# A nanobody against an acidic helical face of a DUF4240 protein

The nanobody covers a largely helical surface of a DUF4240 domain-containing protein from Caulobacteraceae. Two stretches of the target form this face, mixing aspartates and glutamates with leucine, valine, tyrosine and an arginine. All structures here are models, and every outcome is computed from them rather than measured.

Target: MSDAVFWAIVDRSAARADDPDAQLEALRTELEALDAESVAGFIRAFEGQMDRAYSWELWGAGYVAYGGMSDDGFVYFRRWLISRGRADFERLLASPDDLPLLVPTDAEGLEFEEFAYVAVDLWSEKTGDQDPPFGLAADGLGTEPRGRPFQEDPAALAQRYPKTWARFGERPLG

Starting nanobody: QVQLQESGGGLVQAGGSLRLSCAASGNFSRFTPMGWYRQAPGKEREFVAAIFGQYVIEYADSVKGRFTISRDNAKNTVYLQMNSLKPEDTAVYYCASGRDKYWGQGTQVTVSS

Modelled complex:
Amino acid sequence: MSDAVFWAIVDRSAARADDPDAQLEALRTELEALDAESVAGFIRAFEGQMDRAYSWELWGAGYVAYGGMSDDGFVYFRRWLISRGRADFERLLASPDDLPLLVPTDAEGLEFEEFAYVAVDLWSEKTGDQDPPFGLAADGLGTEPRGRPFQEDPAALAQRYPKTWARFGERPLG
Amino acid sequence: QVQLQESGGGLVQAGGSLRLSCAASGNFSRFTPMGWYRQAPGKEREFVAAIFGQYVIEYADSVKGRFTISRDNAKNTVYLQMNSLKPEDTAVYYCASGRDKYWGQGTQVTVSS
Repeated sequence: MSDAVFWAIVDRSAARADDPDAQLEALRTELEALDAESVAGFIRAFEGQMDRAYSWELWGAGYVAYGGMSDDGFVYFRRWLISRGRADFERLLASPDDLPLLVPTDAEGLEFEEFAYVAVDLWSEKTGDQDPPFGLAADGLGTEPRGRPFQEDPAALAQRYPKTWARFGERPLG
Repeated sequence: QVQLQESGGGLVQAGGSLRLSCAASGNFSRFTPMGWYRQAPGKEREFVAAIFGQYVIEYADSVKGRFTISRDNAKNTVYLQMNSLKPEDTAVYYCASGRDKYWGQGTQVTVSS
């Protein structure tokens, strides 16, 4: 599946981004119309975008916004970012400190674990196979994030992520 | 708001079987993660099994091959089929929704030797 086709599907689901359950159903509706091979192609493309977002710089922005972020939290954060659509995803990869500009004022969290599971669940339904054709994430299985690790102390975080710190540093979501 | 009610616990001999049920009500999605945790006396609550949708399933290593989680979205019910039970499986079993966001009251499972 091409990046353009992948993002067209995700972007249509993002019309429902104000209601996570509605977004999950919209994504499922898009994928239900595809054959199992095309659904597997979507899963591969999703994992490719997850890998592109696997960087220390992006993790640090999420870490500031959430007041800490575990390995699992960073997985769910990147799934959330993909769910926002192509424009927000590419913007944040290029400029991680833009995160506060992408977060709604009433946001309660930056994690969307379930967003990755829709395609895998549907693929298993279509094929009758409970094992996914691919791992949902290869990151954290002995692979280091790209870029330079962030320092966890508040002064260093505020210096590296000044916009994100201004909104969340003293009032994190997590 | 999700409300969870477990049932099906009881006393069983080692090597026996039980089936737990968890009825869910309230604002609830077929994609909401559902699962089972357990807590033995004097121990921390531990993960047992989770299901996302109907086919994406995780198990704790200690129960793989013996326990089966399943989900009936039409009935908003999650099941835990527990086979080849051991005394070590004795615990209060809790149904959970959203990983650890909502909890049921728990059901006692006692496995006698």

Numbering is sequential along each chain, not by an antibody scheme. Initially, the binder's CDR1 lies against target L24, E25, R28, E114 and V118, its CDR2 follows the helix from target Y117 to E125, and its CDR3 reaches target E113. Each design is built on the running best and compared with it.

## Design 1: R30K

R30K, in CDR1, decreases predicted affinity. The arginine forms a salt bridge with target E25 and rests against target R28 despite their like charges. Lysine keeps the charge but yields no reliable complex, suggesting that arginine's reach or flat guanidinium group matters.

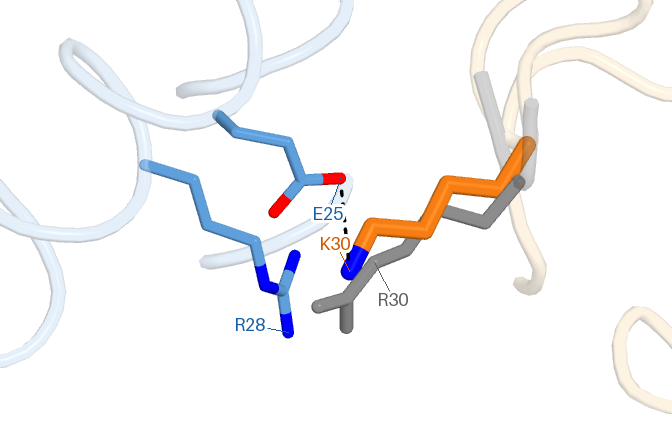
R30K near target E25 and R28, with the old side chain gray, the new one orange and target residues blue. These views use one predicted model apiece and draw its polar contacts as dashes; a bond that most other predictions lack is treated as absent in the text.

## Design 2: R30A

With R30A, the nanobody is expected to be a much weaker binder. Alanine can neither pair with target E25 nor cover target R28, and the model cannot place the binder with confidence.

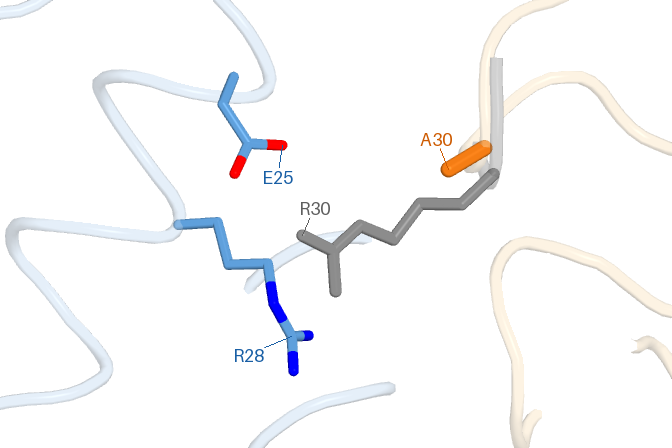
R30A beside target E25 and R28.

## Design 3: G98R

G98R increases predicted affinity and becomes the running best. The CDR3 glycine has no stable contact, whereas arginine forms a salt bridge with target E114, a plausible gain on so acidic a surface.

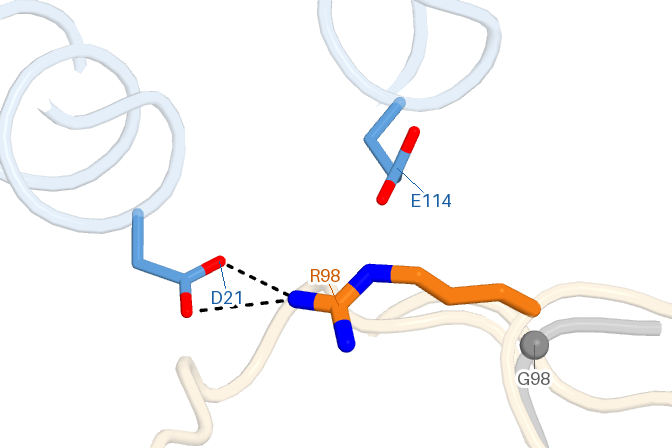
G98R with target D21 and E114.

## Design 4: V56R

V56R ranks worse. This CDR2 position trades a nonpolar contact with target V120 for a salt bridge to target D131. An exposed ion pair probably does not repay the lost packing, so V56 stays.

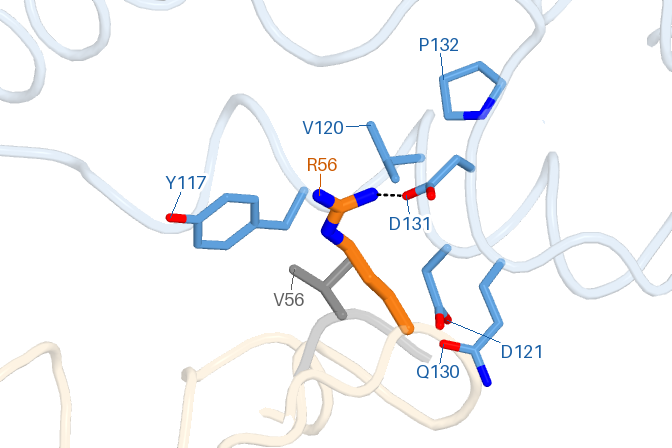
V56R among target Y117, V120, D121 and Q130 to P132.

## Design 5: T32R

Predicted affinity falls sharply with T32R. The CDR1 threonine only grazes target E114, and the arginine variant has no dependable binding mode. Despite the nearby acid, a long side chain may not fit here.

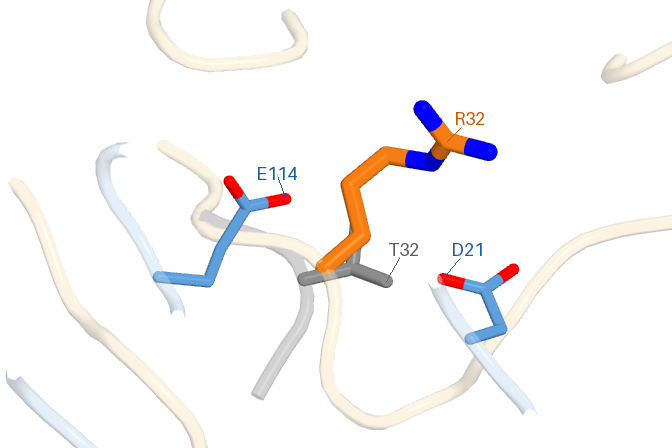
T32R laid onto the earlier pose, near target D21 and E114.

## Design 6: F31Y/D100T

F31Y/D100T is predicted to bind more tightly and is carried forward. Like the phenylalanine, Y31 lies against target L24, R28 and V118. It leaves target E114 and D121, meets E25 and hydrogen-bonds to R28. Binder F52 gains contact with target L24, E114 and V118, while binder R98 and R99 lose their respective salt bridges to target E114 and E113. Position 100, in CDR3, makes no lasting contact before or after. This design alone cannot apportion the credit.

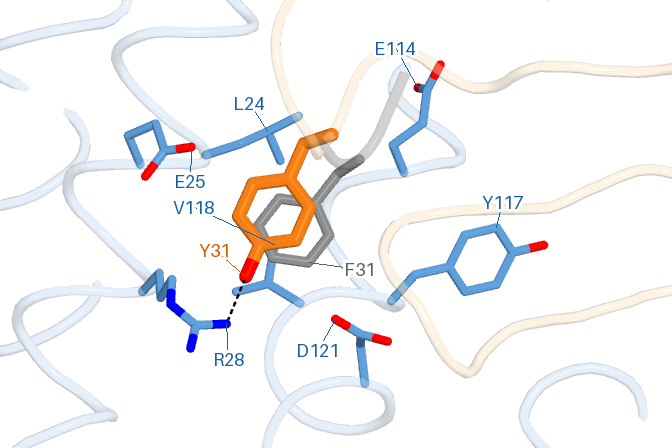
F31Y amid target L24, E25, R28 and V118.

## Design 7: Q54N/Y55K

Q54N/Y55K ranks far worse. In CDR2, N54 keeps the backbone hydrogen bond to target D121 and adds another hydrogen bond to it. K55 still touches target S124 and pairs with D129, but loses the tyrosine's backbone bond to D121 and its packing against D121 and E125. Binder Y31 also slips off target E25 and R28. Losing the ring is a plausible cause, though neither substitution is tested alone.

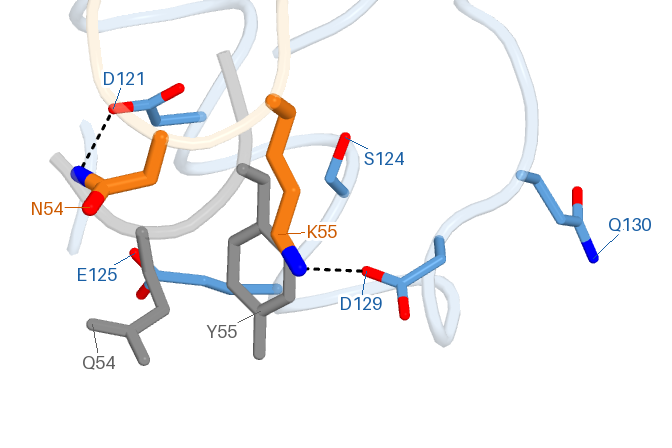
Q54N/Y55K with target D121, S124, E125, D129 and Q130.

## Design 8: Y31F

Reverting with Y31F leaves predicted affinity about the same, and Y31 is retained. Phenylalanine still meets target L24, E25 and R28, without the hydrogen bond or the V118 contact, so the hydroxyl seems dispensable. That points to D100T as a source of the gain in design 6, perhaps by removing a negative charge near an acidic target.

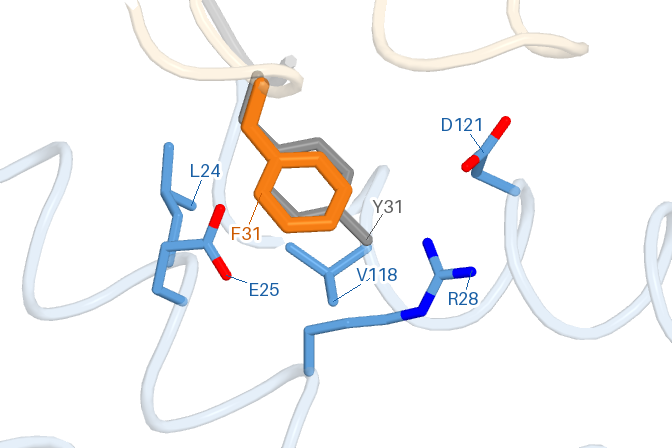
Y31F with target L24, E25, R28, V118 and D121.

## Design 9: F52Y/R99F

F52Y/R99F is expected to be a weaker binder. In CDR2, F52 sits against target L24, E114, Y117 and V118, but Y52 meets L136 instead as the pose shifts. R99 has been pairing with target D21 and E114, whereas F99 merely brushes target Y76, E113 and Y117. Either loss could be responsible.

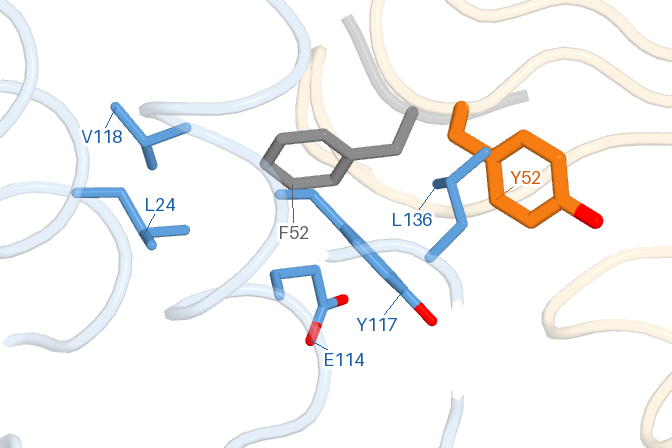
F52Y with target L24, E114, Y117, V118 and L136.

## Design 10: T32M

T32M greatly decreases predicted affinity. A glancing contact with target D21 becomes an equally faint one with E114, while binder Y31 moves from target E25 and R28 toward E114, Y117 and D121. Together with T32R, this suggests that a larger residue here disturbs CDR1.

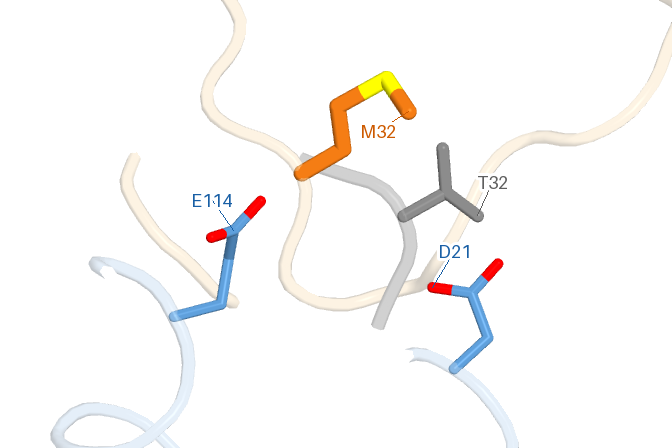
T32M near target D21 and E114.

## Design 11: Y31Q

The Y31Q variant is predicted to bind far more weakly, and its placement is uncertain. Glutamine can hydrogen-bond, but presumably cannot replace a ring's broad contact with target L24, R28 and V118.

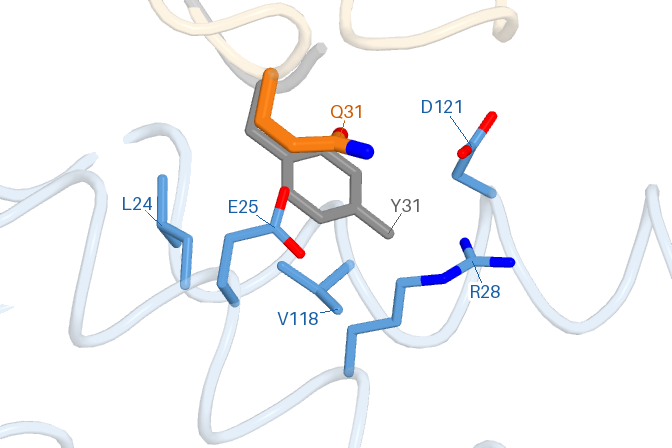
Y31Q laid onto the earlier pose, with target L24, E25, R28 and V118.

## Design 12: R30E

R30E ranks worse. The salt bridge to target E25 disappears, and glutamate finds no steady partner, even with target R28 nearby. Arginine thus looks preferred, although the contacts do not explain why reversing the charge costs less than alanine did in an earlier background.

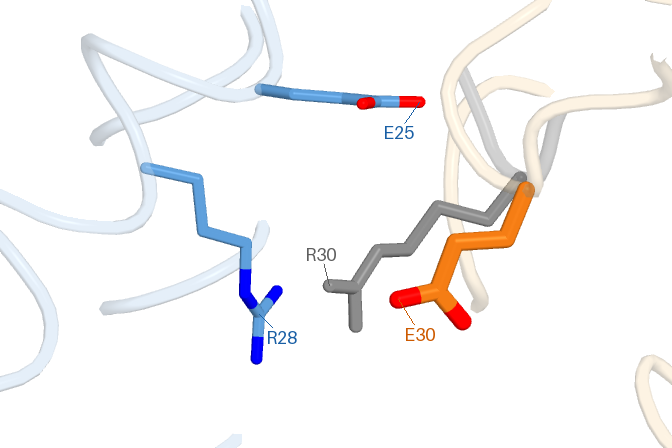
R30E beside target E25 and R28.

## Design 13: Y31D

Y31D brings a large drop in predicted affinity, with no trustworthy complex. Aspartate removes the ring and would put a negative charge near target L24 and E25, probably a poor match for both.

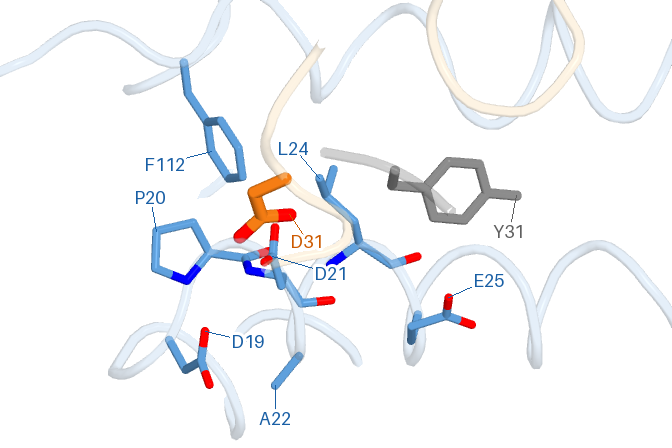
Y31D laid onto the earlier pose, near target D21, L24, E25 and F112.

## Design 14: P33M

Predicted affinity increases with P33M, which becomes the running best. The CDR1 proline touches only target E114, while methionine also reaches Y117, whose ring suits a flexible nonpolar partner. Binder F52 gains contact with target D121, and binder R99 with target P20. The added packing appears to outweigh the approach of binder E58 to the like-charged target E113.

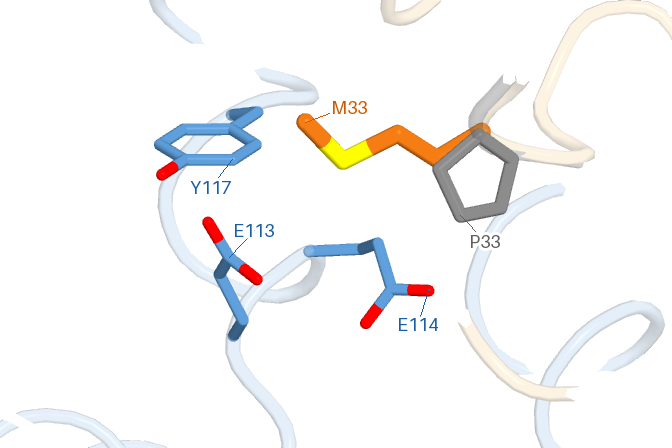
P33M with target E113, E114 and Y117.

## Design 15: F52I

F52I is expected to be a far weaker binder. Phenylalanine spans target L24, E114, Y117, V118 and D121, but isoleucine keeps only Y117, and binder M33 loses its hold on target E114 and Y117. Hydrophobicity without the ring's shape seems insufficient.

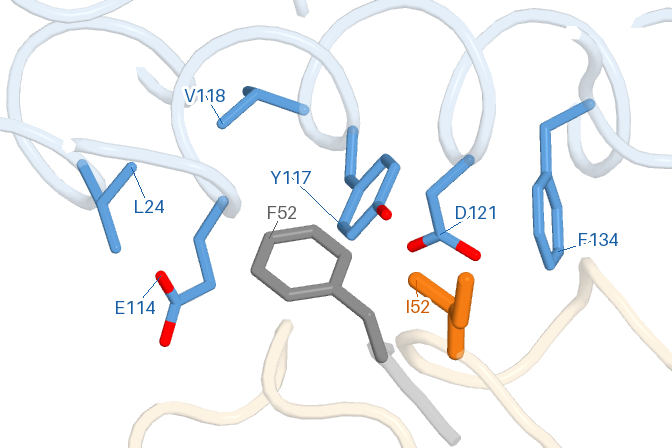
F52I with target L24, E114, Y117, V118, D121 and F134.

## Design 16: F52E

F52E ranks much worse, and the model finds no convincing arrangement. A carboxylate replacing the ring would be partly buried near target E114 and D121, likely an unfavorable setting.

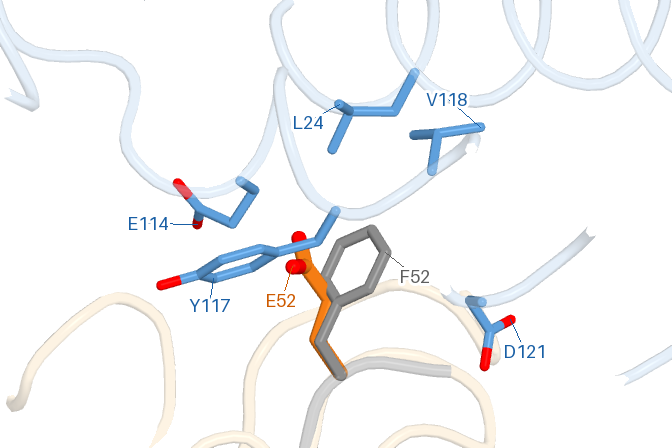
F52E laid onto the earlier pose, with target L24, E114, Y117, V118 and D121.

## Design 17: F52D

With F52D, predicted affinity decreases steeply. Again the complex is poorly defined. Aspartate brings the same charge as glutamate and would fill even less of the space against target L24 and V118.

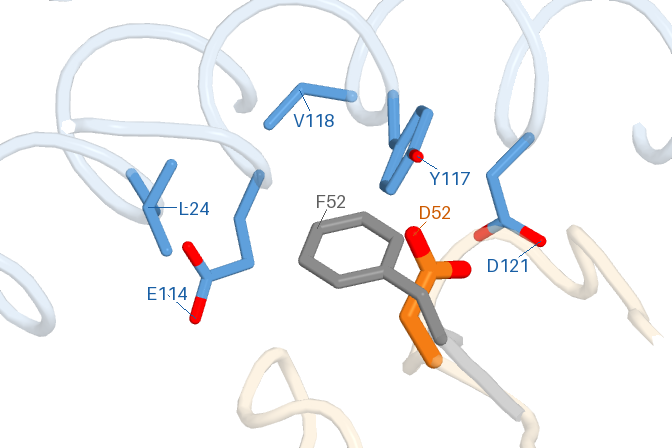
F52D laid onto the earlier pose, with target L24, E114, Y117, V118 and D121.

## Design 18: F52K

F52K is predicted to bind much more weakly. Lysine touches only target Y117 and pairs with neither nearby acid, while binder Y31 leaves target E25 and R28. Since both charges and isoleucine all fare poorly, this site seems to need the ring's packing.

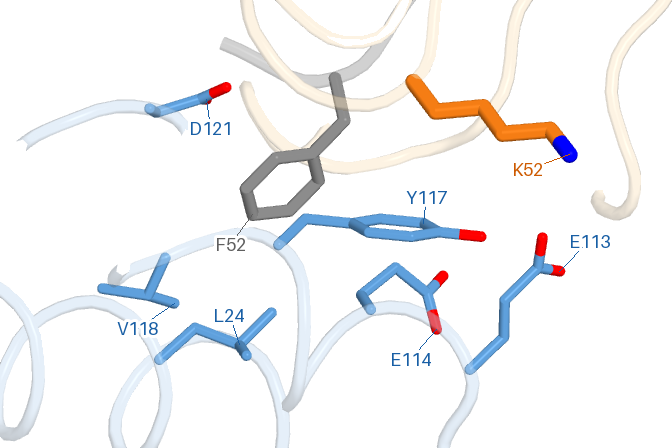
F52K with target L24, E113, E114, Y117, V118 and D121.

## The best design and what this target wants

Design 14 is the best overall, carrying F31Y/P33M/G98R/D100T. It ranks far better than the starting nanobody, and its interface is modelled with confidence.

Final nanobody: QVQLQESGGGLVQAGGSLRLSCAASGNFSRYTMMGWYRQAPGKEREFVAAIFGQYVIEYADSVKGRFTISRDNAKNTVYLQMNSLKPEDTAVYYCASRRTKYWGQGTQVTVSS

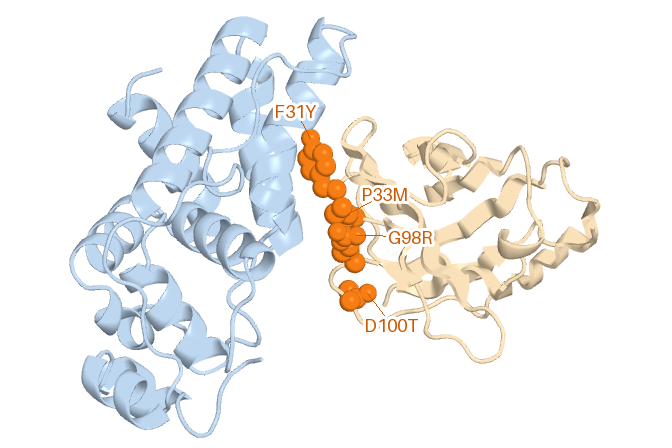
The whole final complex, with the target pale blue, the binder pale orange and side chains changed from the start as orange spheres.

The predictions favor an aromatic center: tyrosine or phenylalanine at binder position 31, against target L24 and R28, and phenylalanine at 52, across target L24, Y117 and V118. Binder M33 and V56 extend the nonpolar packing around target Y117 and V120. Binder Q54 and Y55 hold target D121 through backbone hydrogen bonds, though they were only tested together.

Around this center, the models favor arginines facing acids: binder R30 with target E25, R98 with E113 in the final complex, and R99 with D21 and E114. A neutral residue at binder position 100 may also help.

The predictions argue against long side chains at binder position 32, replacing R30, and non-aromatic residues at 31 or 52. Positive charge appears useful where it adds a contact, as at 98, but not where it displaces packing, as at 52 and 56.